# Changes to an antibody Fv against the ribonuclease VapC

The target was the bacterial ribonuclease VapC: MVKEVRFLVDSVILIDHLNGVEAATRFLEQNAERVAVSVITRAEVLAGARPRTVARLKRLLDLFPTLDISSEIADLAAAMRRKHRWKLPDAFQAALARHHRLRLATRDTRDFKPATHRFVVVPYAI

The starting Fv, numbered sequentially along each chain, was: VH: QVQLKESGPGLVAPSQSLSITCTVSGFSLTDYEVHWVRQPPGKGLEWLGVISVGGSTHYNSALMSRVSISKDNSKSQVFLKMKSLQTDDTAMYYCARGPDDDDKSDALGDYWGQGTSVTVSS VL: QAVVTQESALTTSPGETVTLTCRSSTGTSIAMYEVNWVQEKPDHLFTGLIGGLGERLPGVPARFSGSLIGDKAALTITGAQTEDEAIYFCALDSPFYVVFGGGTKLTVL

Computed backbone of the complex, before any changes:
Amino acid sequence: MVKEVRFLVDSVILIDHLNGVEAATRFLEQNAERVAVSVITRAEVLAGARPRTVARLKRLLDLFPTLDISSEIADLAAAMRRKHRWKLPDAFQAALARHHRLRLATRDTRDFKPATHRFVVVPYAI
Amino acid sequence: QVQLKESGPGLVAPSQSLSITCTVSGFSLTDYEVHWVRQPPGKGLEWLGVISVGGSTHYNSALMSRVSISKDNSKSQVFLKMKSLQTDDTAMYYCARGPDDDDKSDALGDYWGQGTSVTVSS
Amino acid sequence: QAVVTQESALTTSPGETVTLTCRSSTGTSIAMYEVNWVQEKPDHLFTGLIGGLGERLPGVPARFSGSLIGDKAALTITGAQTEDEAIYFCALDSPFYVVFGGGTKLTVL
Repeated sequence: MVKEVRFLVDSVILIDHLNGVEAATRFLEQNAERVAVSVITRAEVLAGARPRTVARLKRLLDLFPTLDISSEIADLAAAMRRKHRWKLPDAFQAALARHHRLRLATRDTRDFKPATHRFVVVPYAI
Repeated sequence: QVQLKESGPGLVAPSQSLSITCTVSGFSLTDYEVHWVRQPPGKGLEWLGVISVGGSTHYNSALMSRVSISKDNSKSQVFLKMKSLQTDDTAMYYCARGPDDDDKSDALGDYWGQGTSVTVSS
Repeated sequence: QAVVTQESALTTSPGETVTLTCRSSTGTSIAMYEVNWVQEKPDHLFTGLIGGLGERLPGVPARFSGSLIGDKAALTITGAQTEDEAIYFCALDSPFYVVFGGGTKLTVL
């Protein structure tokens, strides 16, 4: 079995999927063995969810490899925040993607423009 | 015996605010969430939002700038407030019980109030 | 936000089995949602029928059942009665919001 994670998914991709956006679901299904989530994504998705749904949502999120934050990742995120003026959660996502050599999948292109940041992929538009 | 009862103003002028109170009995607001739903005349149901057991709220995204839900557990009351009403906000307004935040068998809308009519007219 | 599609109207006869369906317009599997079923009778009398785990709610006649069939949620009435003439709504319960279907008017003749 080839275990090859290529994508770190941003919160918006999971939120779109959970909201029934077909393009998000298709992206996740097509890349099922190649996707990881960060603890940042996990926290953002759980924090936005209705309390009633949290238990089943935790079980869903447990299906993904989950990337933790180390002090090394935090140092990289701090540097990226200073350089690009990204909000700290975005800086952590970028740091995780770069540290693990993953593409960051997002459709929030205000800060994460593929033209300027080659690690970013925008898998669909809505 | 589980009951929900809405009480509202009946008639509201355009651009004014709406306040509706849902008084519940037969269960505790510390055990169940309460949803707000409306039905315009001759039309289907539109979910407005929910207040969870712990007091967090979620709203219909199309309306969230105008809608606020709160509650008073000790009075067994849930409150719906809407601002900037227009004639298309005319509807029956309902509160409905939903299960708490653990994987329980009961679901959204096992019990509904009788509804209160709100007409937005000058 | 997802659009939820139901048949606008169905007609059946007493004693017949009828199935009402509910699906998301996005083509996403309905199994991703907890789907609830609610009955509206005159005058604006709403009662729950089927909970989000597919369970029949207390006091609901045994002829009502909820299921998943392909990409749709289904409410089946086995042996329809004249008092089952009503409007039936499904509600998709997601982590962030709830969406009601447009409702199915069931006529029992």

Nothing here rests on measurement; every structure and every effect on binding is a prediction.

## Heavy-chain D100G

With heavy-chain D100G, the complex was predicted to form more readily than with the starting design. Position 100, in CDR-H3, only grazed target R52 as either aspartate or glycine. Elsewhere, light-chain Y33 came to rest against target N19, and light-chain E34 stopped packing against target R56. Glycine may have let the loop settle differently, but the contacts offered no clear explanation. This variant became the running best.

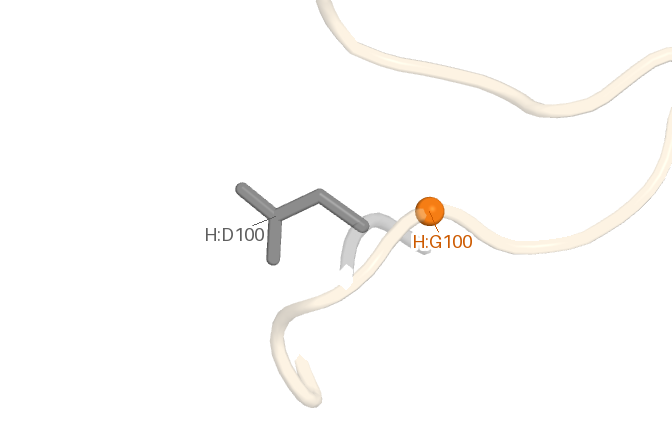
Heavy-chain D100G, with the old side chain in gray and the new in orange; target residues, blue in these close-ups, are too distant to appear here. Here and below, any dashes link polar atoms that lie close in one sampled model; the text follows the consensus of the predictions, so the two can differ.

## Light-chain S29K and Y33N

With light-chain S29K and Y33N together, modelled binding held about steady. In CDR-L1, S29 had made a backbone hydrogen bond with target G20 and leaned on target E22, while Y33 had packed against target N19 and hydrogen-bonded to its backbone. Neither replacement kept a stable contact.

The pose shifted, and heavy-chain D106 formed a salt bridge with target R52 as heavy-chain E33 lost its own. New contacts with target R56 may also have compensated, suggesting that this CDR-L1 patch was replaceable. Neither change was kept.

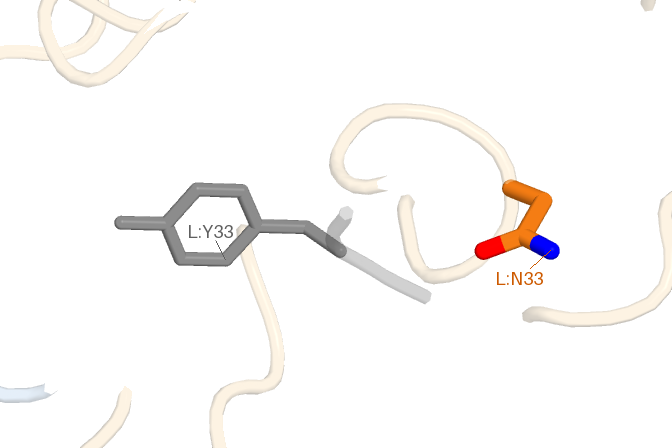
Light-chain Y33N, with the old binder laid onto the new pose and no target residue near enough to draw.

## Light-chain S29Y

Following light-chain S29Y, the target was expected to be bound less well than by the running best. The tyrosine gave up serine's contacts with target G20 and E22 and packed against target H17, T25, L28 and L60. The pose moved, and neighboring light-chain G27, T28 and M32 lost their hold on the same G20 and E22.

The previous variant had shed similar contacts at no net cost, so their loss alone was an incomplete explanation. Perhaps accommodating the rigid ring forced a poorer overall fit. Serine stayed.

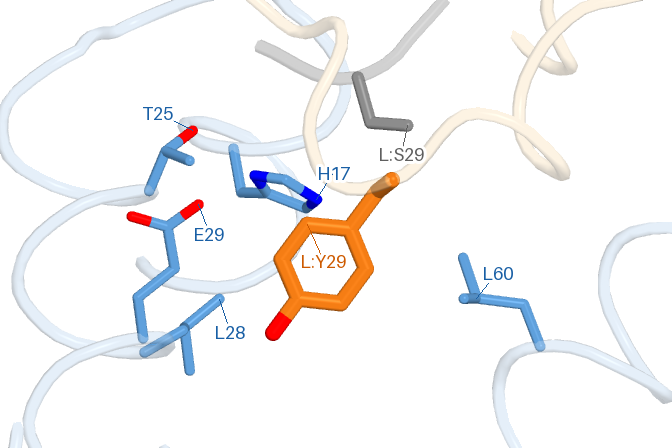
Light-chain S29Y with target H17, T25, L28, E29 and L60, the old binder laid onto the new pose.

## Light-chain S94G

Predicted binding went up with light-chain S94G. In CDR-L3, the serine had hydrogen-bonded to target N19 and, through its backbone, to target R50. Glycine kept only the backbone bond. Light-chain M32 moved from target G20 to the hydrophobic L18, and light-chain P95 came away from target T53.

The hydroxyl was evidently dispensable. Glycine can adopt backbone angles that other residues find costly, which may have eased the turn beside R50. The change joined heavy-chain D100G in the running best.

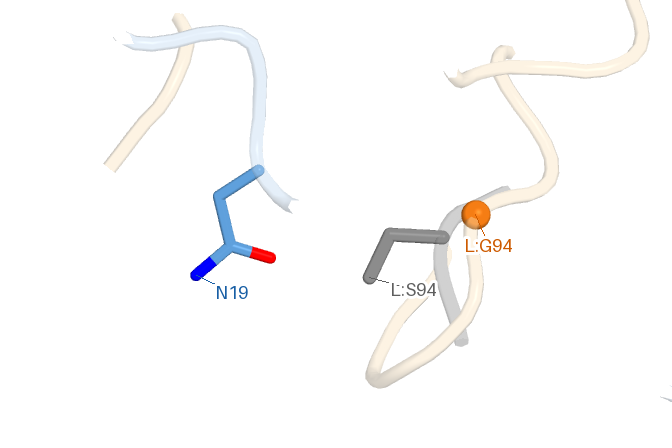
Light-chain S94G beside target N19.

## Heavy-chain E33I and P99G

The modelled grip of the variant carrying heavy-chain E33I and P99G loosened drastically. E33, in CDR-H1, had formed salt bridges with target R50 and R52, and P99, in CDR-H3, had packed against R52. Afterwards the Fv could not be placed reliably, leaving no new contacts to interpret.

Isoleucine cannot pair with an arginine's charge, and glycine removes both proline's packing surface and its rigidity. Either could have been responsible, and both were discarded.

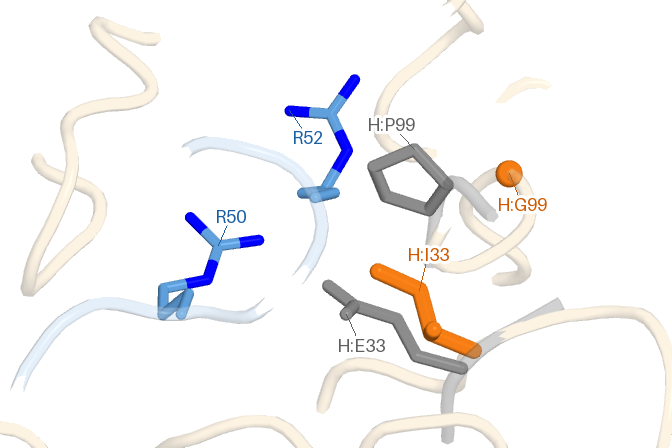
Heavy-chain E33I and P99G with target R50 and R52.

## Heavy-chain H58W

By the model's account, heavy-chain H58W likely diminished binding by a wide margin. The CDR-H2 histidine had hydrogen-bonded to the backbone of target G48 and packed against target R50. Tryptophan did both and also reached target A49 and P51.

However, heavy-chain S52 lost its packing on P51, heavy-chain E33 its salt bridge to target R52, and light-chain Y33 its hydrogen bond to target N19. The larger ring seemed to win its extra surface by crowding out other interactions. Histidine was retained.

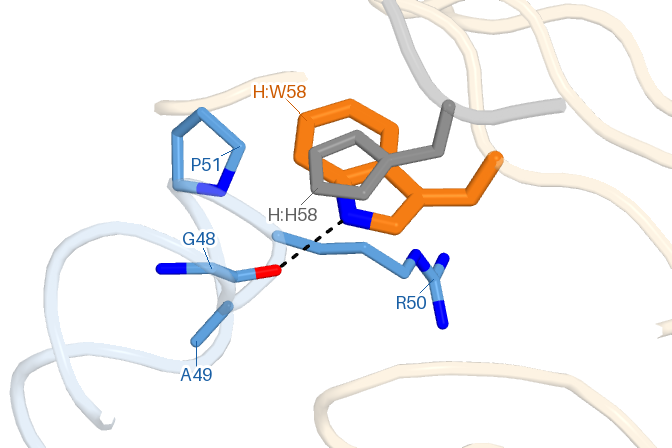
Heavy-chain H58W against target G48, A49, R50 and P51.

## Light-chain Y33S and Y97E

With light-chain Y33S and Y97E, the complex was predicted to form less readily. Both tyrosines, in CDR-L1 and CDR-L3 respectively, had packed against target N19, and Y33 had also bonded to its backbone. The new serine merely brushed target R56, and the glutamate made no salt bridge to target R50 despite lying near it.

Fresh CDR-L1 contacts with target H17, G20 and E22 apparently did not make up for uncovering N19. Y33 had been replaced before without net loss, which cast some suspicion on Y97E, though neither change was isolated. Both tyrosines stayed.

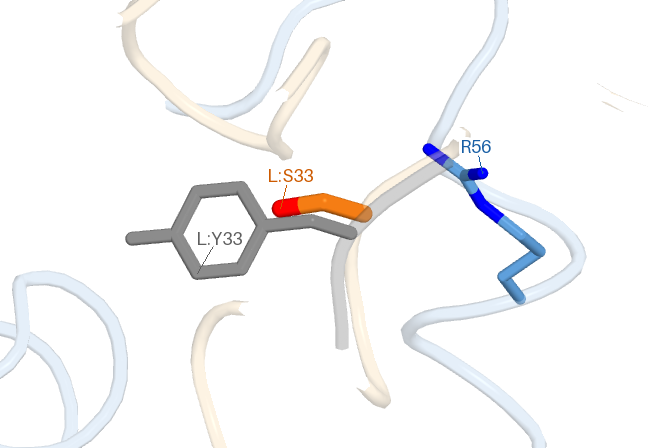
Light-chain Y33S near target R56, with the old binder laid onto the new pose.

## Heavy-chain G100D and D102E

With heavy-chain G100D and D102E, computed binding rose. The restored aspartate at 100 still only skimmed target R52. Further along CDR-H3, D102 had lacked any stable contact, whereas E102 packed against target R52, T53 and R56 and formed a salt bridge with R56. Heavy-chain H58 also picked up target A49, and light-chain P95 regained target T53.

Glutamate's extra methylene plausibly brought the charge within reach of the helix. That made D102E the likelier contributor, although it was not tested alone. Both changes entered the running best, undoing the earlier D100G.

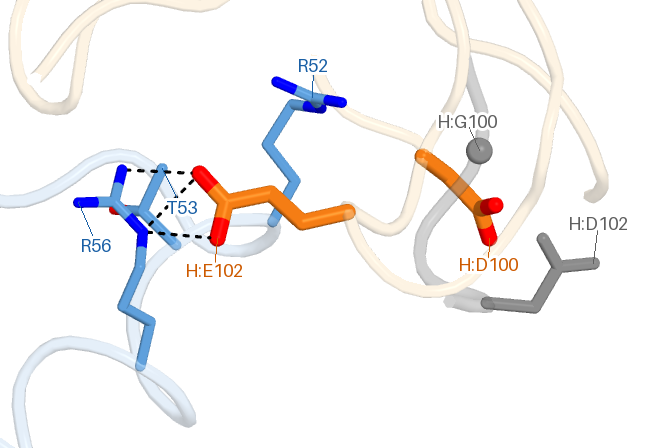
Heavy-chain D102E and G100D with target R52, T53 and R56, the old binder laid onto the new pose.

## Heavy-chain H58W and light-chain P95A

Following heavy-chain H58W and light-chain P95A, the target was expected to be bound far worse than by the running best. Tryptophan again spread over target A49, R50 and P51, keeping the hydrogen bond to target G48 but losing histidine's bond to A49. In CDR-L3, alanine preserved proline's backbone bond with target R50 but not its packing on target T53.

Light-chain G27, T28 and S29 also let go of target G20 and E22. H58W had already been costly alone, so this result said little about the alanine. Neither change was adopted.

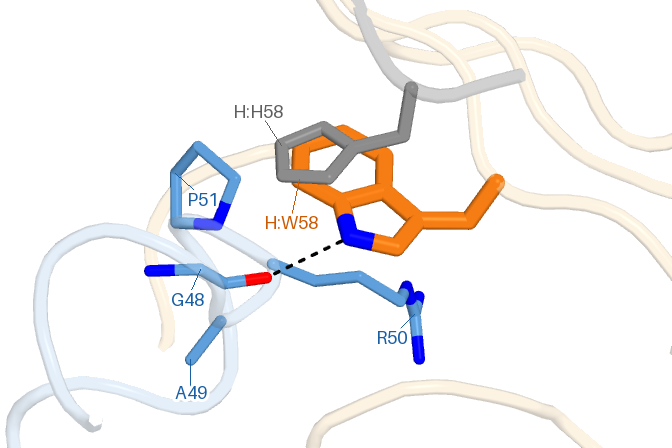
Heavy-chain H58W alongside target G48, A49, R50 and P51.

## Light-chain P95A

Predicted binding went down steeply with light-chain P95A alone, and no dependable pose emerged. The proline had packed on target T53 and made a backbone-to-backbone hydrogen bond with target R50.

Alanine can make that bond, as the previous variant showed, and an earlier running best had managed without the T53 contact. The more probable loss was therefore the ring's constraint on CDR-L3, which may have held the loop in its binding shape. Proline remained.

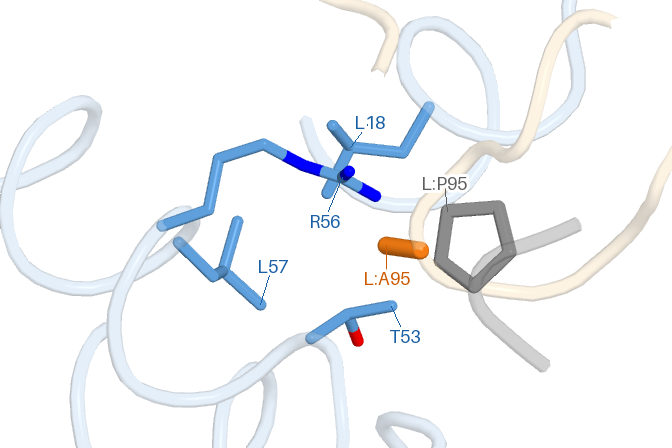
Light-chain P95A with target L18, T53, R56 and L57.

## Heavy-chain E33Q

The computed grip of the heavy-chain E33Q variant loosened severely. The glutamate had been salt-bridged to target R50, and with glutamine the model found no trustworthy placement.

Glutamine has nearly the same size and can still hydrogen-bond, so the missing negative charge was the probable cause. That would also fit the earlier result with isoleucine here. The running best was unchanged.

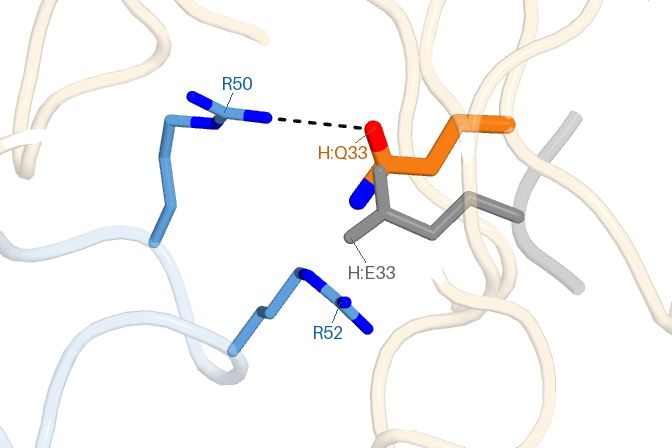
Heavy-chain E33Q with target R50 and R52.

## Heavy-chain D103E and light-chain E34Q

According to the model, heavy-chain D103E with light-chain E34Q likely enhanced binding. D103, in CDR-H3, had paired with target R59 in the starting design but had no lasting contact in the running best. The longer glutamate restored that salt bridge. In CDR-L1, Q34 replaced the E34 salt bridge to target R52 with a hydrogen bond.

Heavy-chain E102 gained a backbone bond with R52, while heavy-chain H58 released target A49. Light-chain D93 also paired with R52, which may explain why one acid could be spared there. The two contributions could not be separated, and both changes were carried forward.

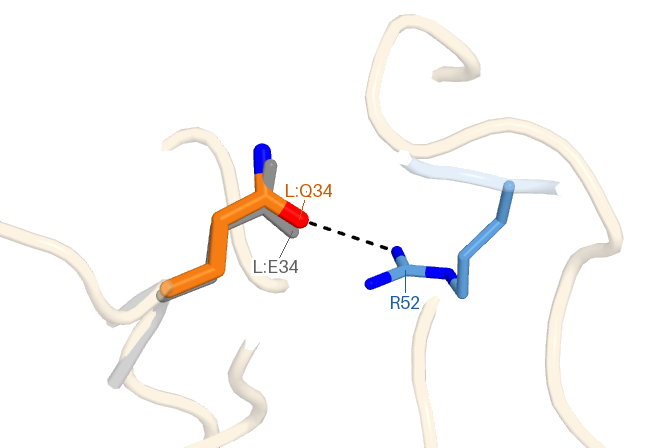
Light-chain E34Q beside target R52.

## Heavy-chain D101E and light-chain F96H

With heavy-chain D101E and light-chain F96H, the complex was predicted to form far less readily, and its geometry became uncertain. D101, in CDR-H3, had made only glancing contact with target R52. F96, in CDR-L3, had nestled among target I15, L18, N19, G48 and A49.

A smaller, polar imidazole would suit that largely nonpolar pocket poorly. F96H was thus the stronger suspect, but an effect of D101E on its loop could not be excluded. Both were dropped.

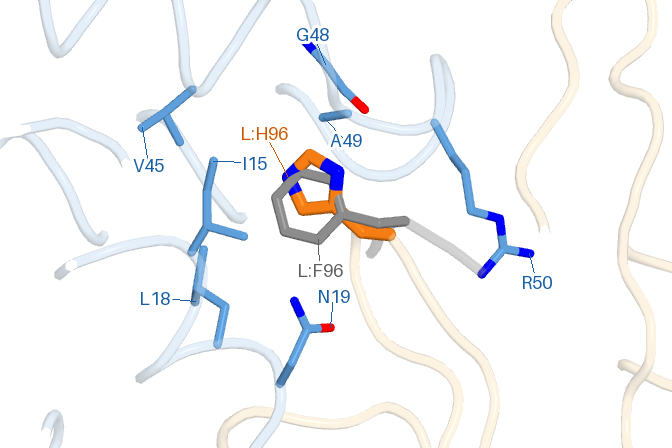
Light-chain F96H among target I15, L18, N19, V45, G48, A49 and R50.

## Heavy-chain D101H and light-chain Y97A

With heavy-chain D101H and light-chain Y97A, modelled binding dropped sharply. Histidine lost even the aspartate's faint contact with target R52. Alanine gave up tyrosine's packing on target N19 and scarcely reached target R50.

Heavy-chain P99 traded its backbone bond to R52 for packing, and heavy-chain E102 lost both its backbone bond and its packing there. A disturbed CDR-H3, the missing ring, or both could have accounted for the decline. Neither change was kept.

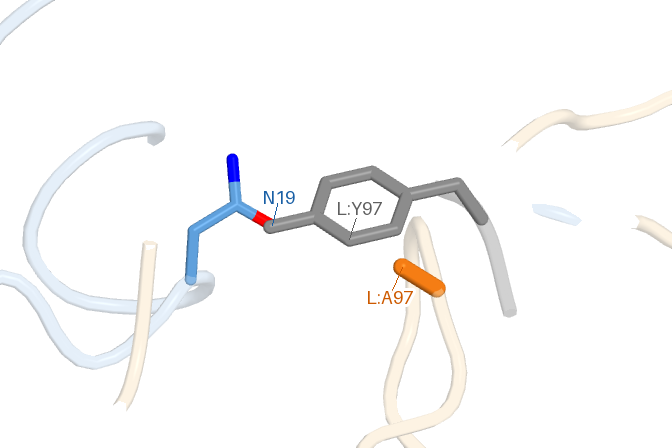
Light-chain Y97A beside target N19.

## Heavy-chain E33Q on the updated background

Following heavy-chain E33Q, now alongside heavy-chain E103 and light-chain Q34, the target was again expected to be bound far worse than by the running best. The glutamate that had paired with target R50 was gone, and no credible pose remained. The improvements elsewhere apparently could not substitute for this charge, so E33 stayed.

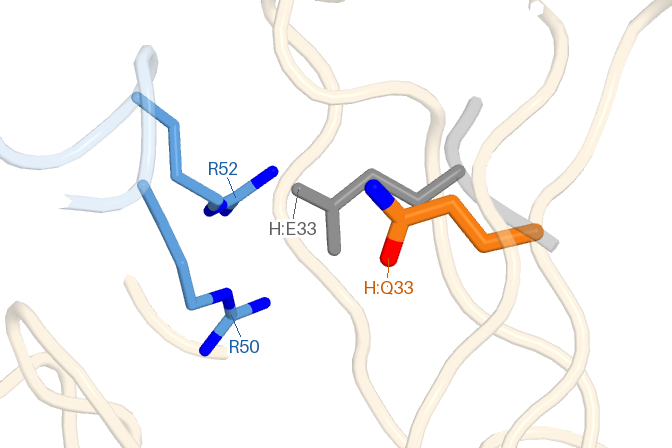
Heavy-chain E33Q shown with target R50 and R52.

## The overall best design

The best design emerged from the heavy-chain D103E and light-chain E34Q variant and also carried heavy-chain D102E and light-chain S94G. It had a confidently modelled interface and was predicted to bind far better than the start.

Its sequence was: VH: QVQLKESGPGLVAPSQSLSITCTVSGFSLTDYEVHWVRQPPGKGLEWLGVISVGGSTHYNSALMSRVSISKDNSKSQVFLKMKSLQTDDTAMYYCARGPDDEEKSDALGDYWGQGTSVTVSS VL: QAVVTQESALTTSPGETVTLTCRSSTGTSIAMYQVNWVQEKPDHLFTGLIGGLGERLPGVPARFSGSLIGDKAALTITGAQTEDEAIYFCALDGPFYVVFGGGTKLTVL

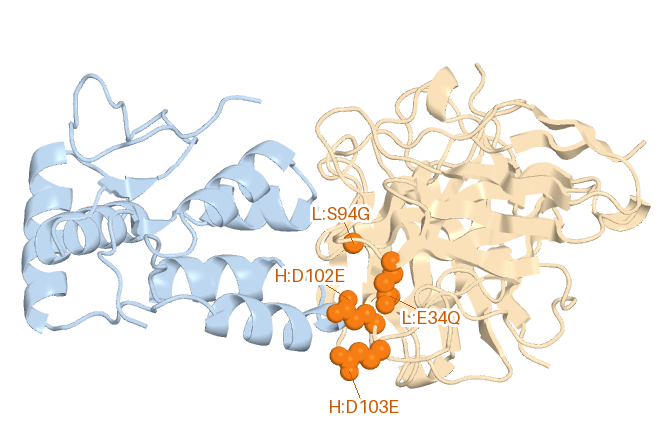
The whole final complex, with the target in pale blue, the binder in pale orange and side chains that differ from the start as orange spheres.

## What VapC wants from a binder

The predictions favored well-placed acids facing the target's arginines. Heavy-chain E33 needed its charge opposite R50, and light-chain D93 paired with R50 and R52, though it was never varied. Glutamates at heavy-chain 102 and 103 reached R56 and R59, while a neutral amide sufficed at light-chain 34. Each of those three changes arrived as part of a pair.

In CDR-L3, the predictions favored glycine at 94 and proline at 95, both binding target R50 through their backbones. Less certainly, they supported light-chain F96 in the pocket by target I15 and L18, light-chain Y97 against target N19, and aspartate at heavy-chain 101.

They argued against neutralizing heavy-chain E33, replacing light-chain P95 with alanine, or introducing large aromatics at heavy-chain 58 or light-chain 29, where extra local packing came with weaker predicted binding.